Q: What is the target, and where is the site?

A: It is an FZ domain-containing protein from Euacanthomorphacea, possibly just one domain of it. The site combines helices and loops, with exposed hydrophobic side chains among polar ones.

Q: The target sequence is: MCQGLSYNQTIVPNLLGHTSQREAVTRMSFFNSITQSVCSVDIRLFLCRVYAPECVAGQVRRPCRSFCENAKRACEGLMNSFGVSWPHELQCSSFSEDSCKSSNEPTKGENCSAWLHL

The starting nanobody is: DVQLVESGGGLVNPGGSLRLSCAASGRTFSTYAMGWFRQAPGKEREFVVAINSGGFAFDAVSLEGRFTISRDNAKNTVYLQINSLRPEDTAVYYCASSSTRIIDLIDWRSGFAYWGQGTLVTVSS

In silico complex, binder last:
């Protein structure tokens, strides 16, 4: 899912607190088929920025609320057509408009690492 | 073989809360998705909420977030917290488990292969 993005370094814990990349991959697997659909670009980019955030020199970048809102606008209708609501762990109110401007925040993780091919 | 046993059903007043439990046995609980479904008298069984093996939870769009799933892997138990109970929530609630570790948005419904016998929740009108 997150191969071939504009970044190749991430960190654990991720923005939701998952302590391994395997855990993050398993969580994201619910979305595997949707990343090959008409809303795929917005949701793929957003999911990767949450579950496998960009890490530069031990600093993590968070997505803006507007990035979440764009993904939700593009894909929520498709999710609802399969009977499920927009995920509670991805509520856009949990992201600030200023979070993308604070890309140099220190992390609890020790080092950036490559995204695993799983 | 997988066995699922629900408990915690009963009679409750409107506006109340209730927590259902589902005890699982017969295989490693933590590696599979778990879910809650319900069936009111004379109606088809409907989806309530589920949680995948990685802990990602998703709920039915129609239920407005009143239903929360959680799991305790040490006890092989999954829970359903029901808040703000309404008379239309009266149903038999079923616990279910997936046959596979991975469930996907497109076909998640068909992934639930193992079912408990259900527990009755009655909300007074």
């Amino acid at each position: 899912m997150c191969q071939g993005l504009s970044y190749n370094q991430t960190i654990v814990p991720n923005l939701l607190g998952h302590t391994s990349q395997r855990e993050a991959v398993t969580r994201m697997s619910f979305f595997n088929s949707i990343t090959q659909s008409v809303c795929s670009v917005d949701i793929r980019l957003f999911l990767c920025r949450v579950y496998a955030p960009e890490c530069v020199a031990g600093q993590v970048r968070r997505p803006c609320r507007s990035f979440c809102e764009n993904a939700k606008r593009a894909c929520e209708g498709l999710m609802n057509s399969f009977g499920v609501s927009w995920p509670h762990e991805l509520q856009c109110s949990s992201f600030s408009e200023d979070s993308c401007k604070s890309s140099n925040e220190p992390t609890k993780g020790e080092n950036c690492s490559a995204w695993l091919h799983l | 073989d997988v066995q699922l046993v629900e408990s915690g059903g009963g009679l409750v007043n409107p506006g109340g809360s209730l927590r259902l439990s589902c005890a699982a046995s017969g295989r490693t609980f933590s590696t599979y998705a778990m879910g809650w479904f319900r069936q009111a008298p004379g109606k088809e069984r409907e989806f309530v909420v589920a949680i995948n093996s990685g802990g990602f939870a998703f709920d039915a769009v129609s239920l407005e977030g009143r239903f929360t799933i959680s799991r305790d892997n040490a006890k092989n138990t999954v829970y359903l917290q029901i808040n703000s109970l309404r008379p239309e929530d009266t149903a038999v609630y079923y616990c279910a488990s997936s046959s596979t570790r991975i469930i996907d948005l497109i076909d998640w419904r068909s992934g639930f292969a193992y079912w408990g016998q259900g527990t009755l929740v009655t909300v007074s009108s």

How should I read the results?

A: All structures and binding outcomes are computed estimates, with no measurements behind them. Numbering is sequential along each chain, not an antibody scheme. Each variant is compared with the template, the best design so far.

Q: What does G54S do in CDR2?

A: Computed binding goes down sharply. The binder's Gly54 hydrogen-bonds through its backbone to target Arg27, whereas the serine variant cannot be placed reliably. The loop may need glycine's flexibility or small size.

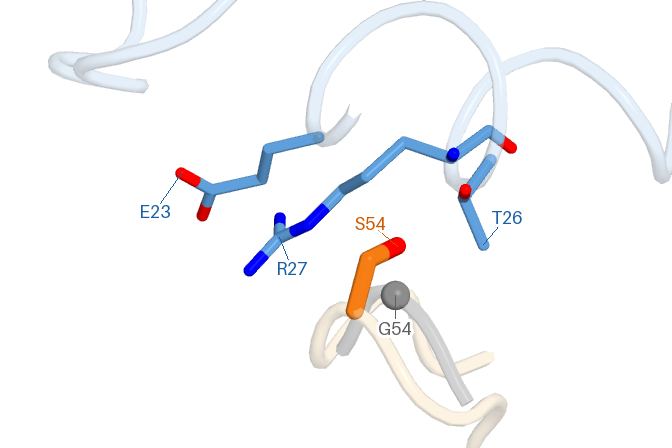
G54S overlaid on the template's pose near target Glu23, Thr26 and Arg27, with the old side chain gray, the new orange and target residues blue. These views use one predicted model apiece and draw its polar contacts as dashes; the description keeps to bonds found in a majority of the models.

Q: How about D59S+I102V+L105D?

A: It is a far poorer predicted binder. In the template, CDR3's Leu105 nestles among target Phe30, Ile34, Met79 and Phe82. The variant docks differently: Asp105 only grazes the target, Ser59 moves from target Ser85 to Ser33, and Val102 from Ser29 to around Val84. A charge probably suits that hydrophobic patch badly, though no substitution is isolated.

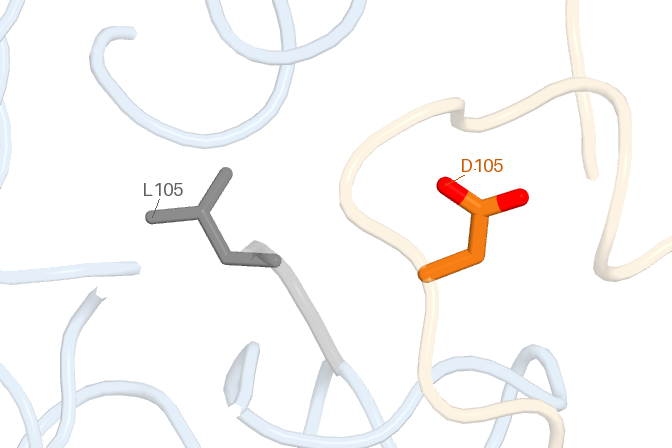
L105D, with the old binder overlaid on the new pose.

Q: And N52F+S53T+F56L, all in CDR2?

A: That comes out behind in the prediction, again with a changed pose. The binder's Asn52 bonds to target Thr26's backbone, while Phe52 meets Phe30 and Val84 instead. Position 56 leaves the target's Phe30 and Pro87 region for Ser33, Ile34 and Phe82, and position 53 stays marginal. The cause cannot be singled out.

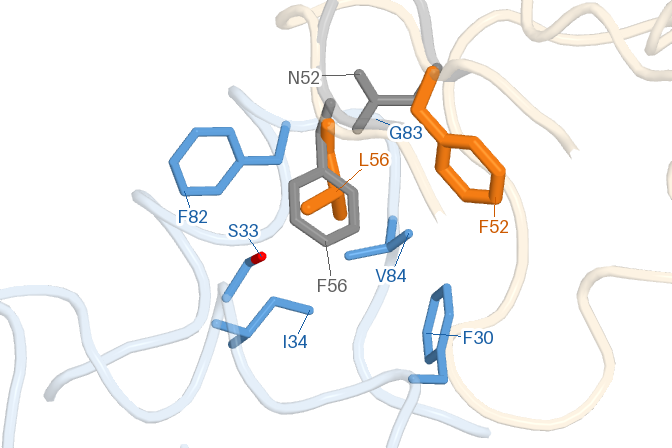
F56L and N52F, with the old binder overlaid on the new pose, near target Phe30, Ser33, Ile34 and Phe82.

Q: What happens with F56K+D59L+I102L?

A: It ranks much lower, without a dependable pose. Lysine brings charge where the binder's Phe56 touches target Phe30, Phe31 and Arg27, and Leu59 cannot make aspartate's side-chain bonds to target Ser85 and His88. Either could matter, as could altering position 102 beside target Ser29.

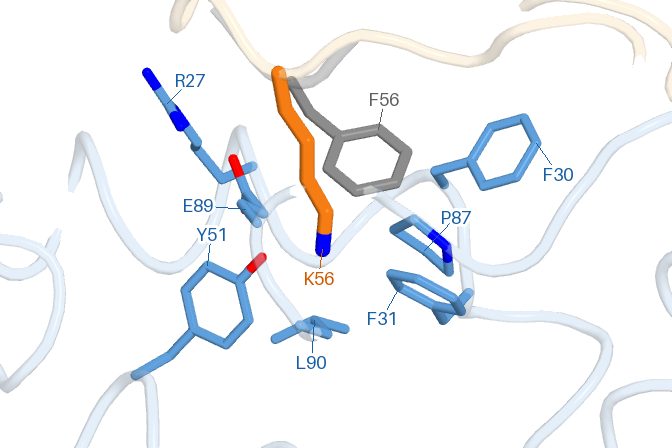
F56K overlaid on the template's pose near target Arg27, Phe30, Phe31 and Pro87.

Q: What about R109V in CDR3?

A: It is predicted to be harmful. The binder's Arg109 only brushes target Phe82 and Gly83, and valine keeps no stable contact. Framework Val61 also loses target Asn80, so arginine may help seat this edge.

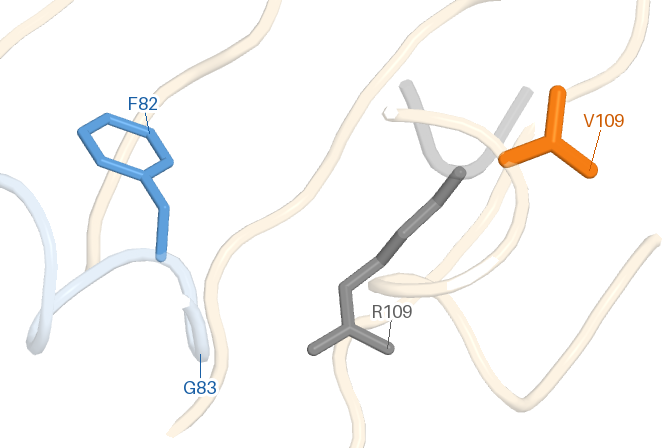
R109V beside target Phe82 and Gly83.

Q: How does F56L+D59S fare?

A: It is a better predicted binder and becomes the template. Leu56 keeps phenylalanine's contacts with target Arg27, Phe30, Phe31 and Glu89, losing Pro87. Ser59 retains backbone pairing with target Ser85 but drops aspartate's side-chain bonds, and binder Val61 loses its bond to target Gly83. These contacts do not explain the gain. Both substitutions appear in earlier losing variants, so companions matter.

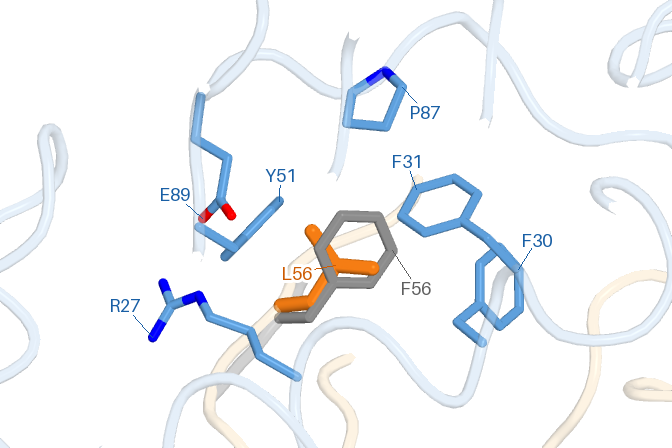
F56L among target Arg27, Phe30, Phe31, Pro87 and Glu89.

Q: What comes of S53V+F58N?

A: Computed binding drops steeply, and the pose becomes uncertain. The binder's Ser53 hardly reaches target Thr26, but Phe58 lies against target Phe30 and Val84. Swapping that ring for a small polar amide is the likelier problem, though the pair is not separated.

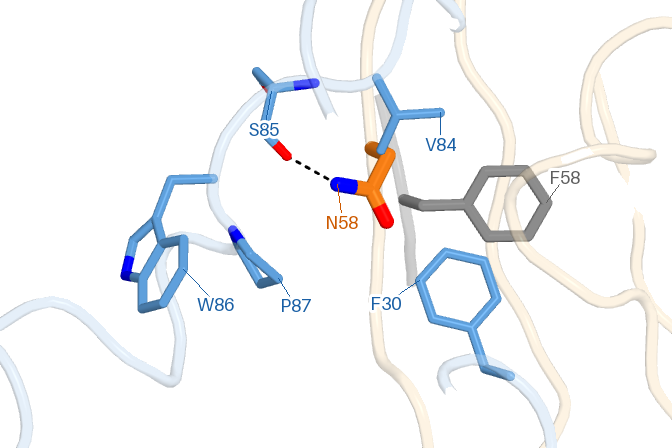
F58N near target Phe30, Val84 and Pro87.

Q: And S59D+R109P?

A: It comes out far behind in the prediction, with no trustworthy placement. In this template, Ser59 pairs with target Ser85, and Arg109 bonds to target Phe82's backbone. Aspartate merely restores the starting residue, so suspicion falls on proline, which lacks hydrogen-bond donors and could distort CDR3.

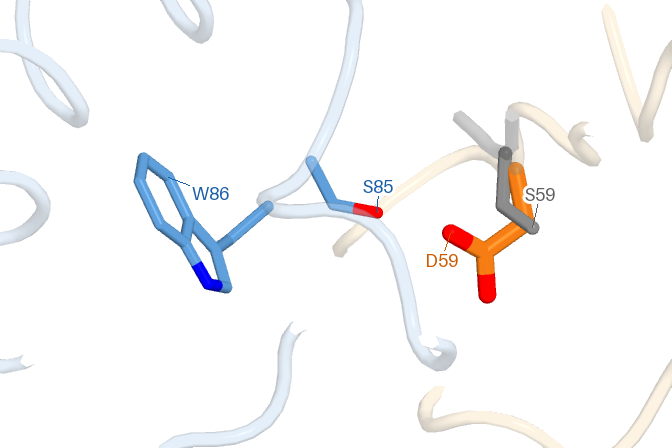
S59D overlaid on the template's pose beside target Ser85 and Trp86.

Q: What does N52F+L105V+W108D give?

A: A much poorer predicted binder, with no settled pose. The template's Asn52 bonds to target Arg27's backbone, Leu105 fills the hydrophobic patch, and Trp108 covers target Phe30 and Val84. Shortening the leucine and replacing tryptophan with a charge plausibly strips that cover, but the blame cannot be divided.

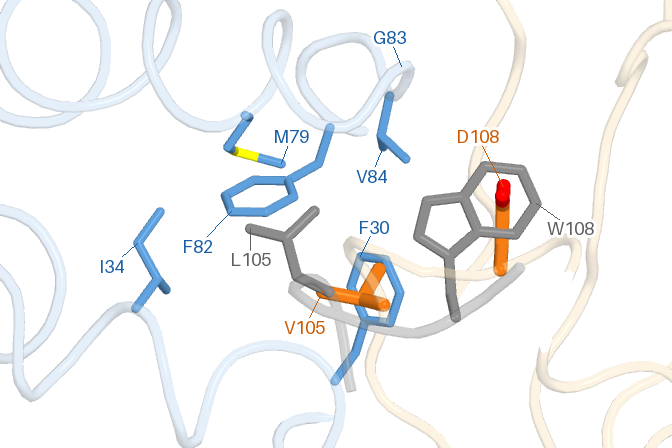
L105V and W108D overlaid on the template's pose near target Phe30, Ile34, Met79, Phe82 and Val84.

Q: How about N52E+A57S+I106R?

A: It ranks higher and is the new template. Where the binder's Ala57 only skims target Pro87, Ser57 pairs backbones with target His88 and hydrogen-bonds to Glu89. Glu52 trades a bond to target Arg27 for contact with Phe30. Arg106 keeps isoleucine's contacts with target Ser33 and Phe82, adding a backbone bond to Ser33. CDR2 also resettles, with Ser53 bonding to target Arg27 and Gly54 to His18. Serine's new bonds are an attractive explanation, but their effect is not isolated.

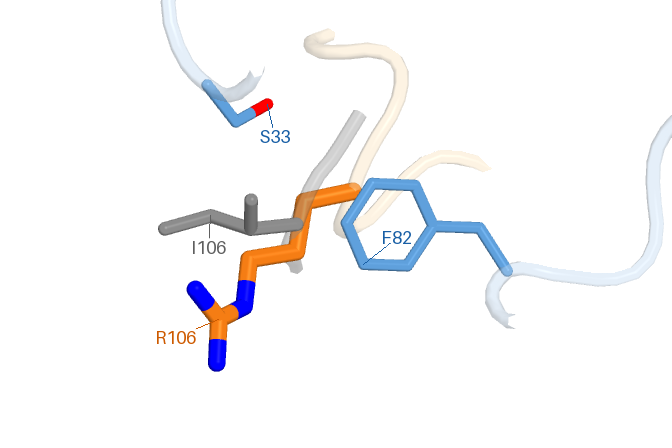
I106R beside target Ser33 and Phe82.

Q: What does I102E do in CDR3?

A: Computed binding is essentially unchanged, so the template stays. Glutamate keeps isoleucine's contact with target Thr26 and adds a salt bridge to Arg27, but binder Ser53 loses its bond to that arginine. The two may cancel.

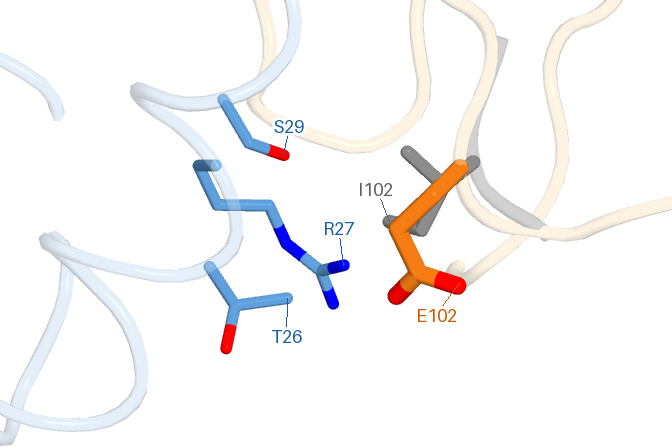
I102E near target Thr26, Arg27 and Ser29.

Q: And R106Q?

A: It is predicted to be harmless, but is not adopted. Glutamine reproduces arginine's contacts with target Ser33 and Phe82, including the backbone bond, suggesting the charge is dispensable.

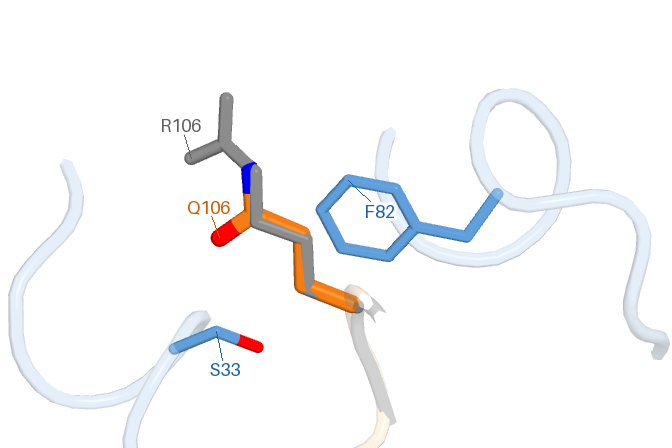
R106Q beside target Ser33 and Phe82.

Q: What happens with W108F in CDR3?

A: Computed binding goes up, and this becomes the template. Tryptophan touches target Val84 and bonds to Phe82's backbone, whereas phenylalanine rests against target Phe30. Binder Leu56 gains contact with target Glu89, and Arg109 with Gly83. The smaller ring may let the interface settle more closely, outweighing the lost bond.

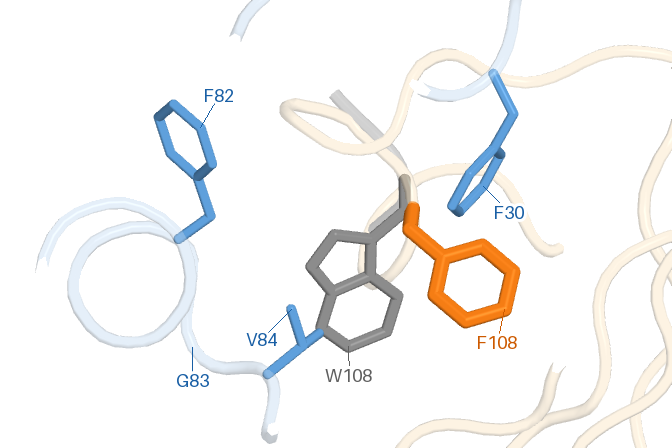
W108F near target Phe30, Phe82, Gly83 and Val84.

Q: How does R106W fare?

A: It ranks about level, leaving the template in place. Arginine here touches only target Phe82, while tryptophan also reaches Ser33, Ile34 and Leu78. Binder Leu105 loses target Val84, however, which may offset the wider coverage.

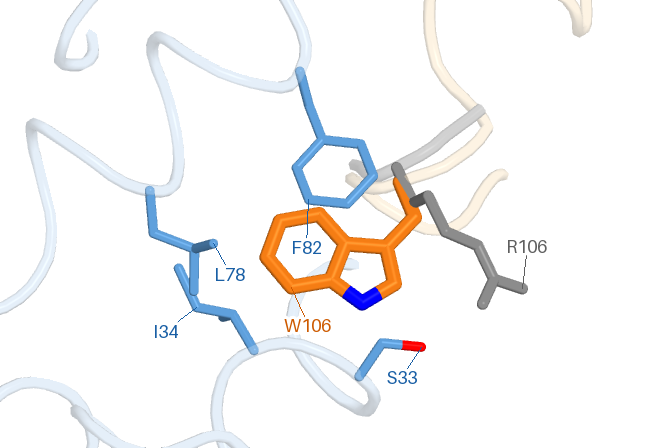
R106W among target Ser33, Ile34, Leu78 and Phe82.

Q: What about S57L+S59L?

A: The pair is predicted to be harmful. Both leucines preserve the backbone pairing, but the serines' side-chain bonds to target Ser85, His88 and Glu89 disappear. New contacts, such as Leu57 against target His88, apparently do not compensate along this polar stretch.

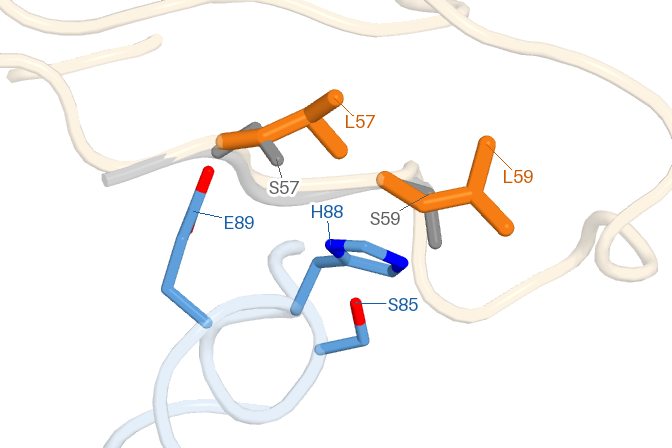
S57L and S59L beside target Ser85, His88 and Glu89.

Q: And D104G in CDR3?

A: It comes out roughly even in the prediction and is not kept. The binder's Asp104 hydrogen-bonds to target Ser33, while glycine only grazes target Phe30. Those bonds seem to add little, perhaps because water can replace them.

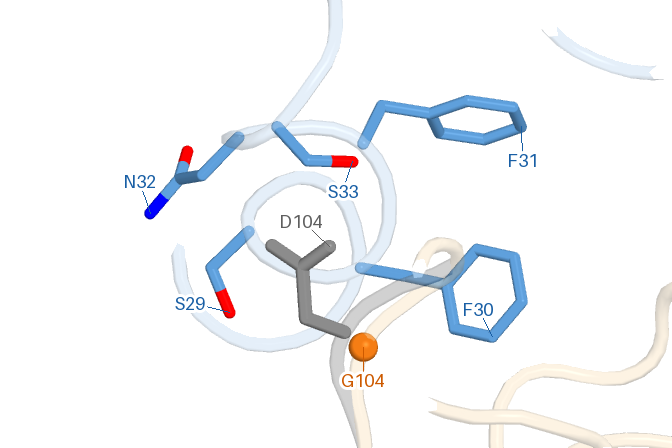
D104G near target Phe30, Asn32 and Ser33.

Q: Which design is best overall?

A: The one carrying N52E+F56L+A57S+D59S+I106R+W108F. It is a far better predicted binder than the start, with a confidently modelled interface.

Its sequence is: DVQLVESGGGLVNPGGSLRLSCAASGRTFSTYAMGWFRQAPGKEREFVVAIESGGLSFSAVSLEGRFTISRDNAKNTVYLQINSLRPEDTAVYYCASSSTRIIDLRDFRSGFAYWGQGTLVTVSS

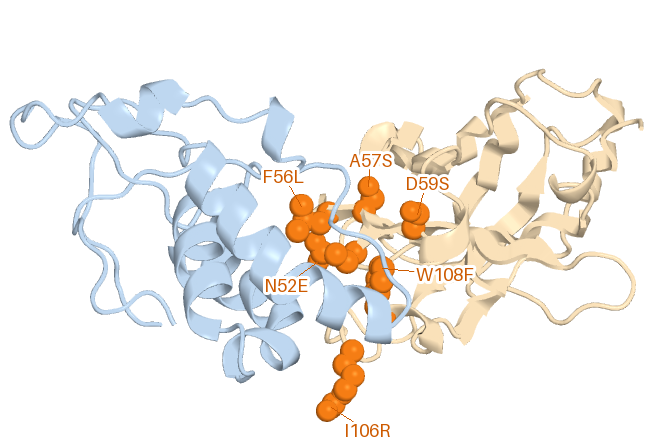
The final complex, with the target pale blue, the binder pale orange and side chains differing from the start as orange spheres.

Q: What does this target want from a binder?

A: The predictions favor hydrophobic cover over target Phe30, Phe31, Ile34, Met79, Phe82 and Val84, supplied by binder Phe58 and Leu105, with Leu56 alongside. At binder position 108, they prefer phenylalanine to tryptophan. Along target Ser85, His88 and Glu89, they favor backbone pairing supported by small hydroxyl side chains, Ser57 and Ser59. Binder Gly54 and Arg109 are best kept, while positions 102, 104 and 106 tolerate the changes tried. Avoid charged or polar replacements in the hydrophobic cover and leucines in place of the paired serines, although that evidence comes from combined substitutions.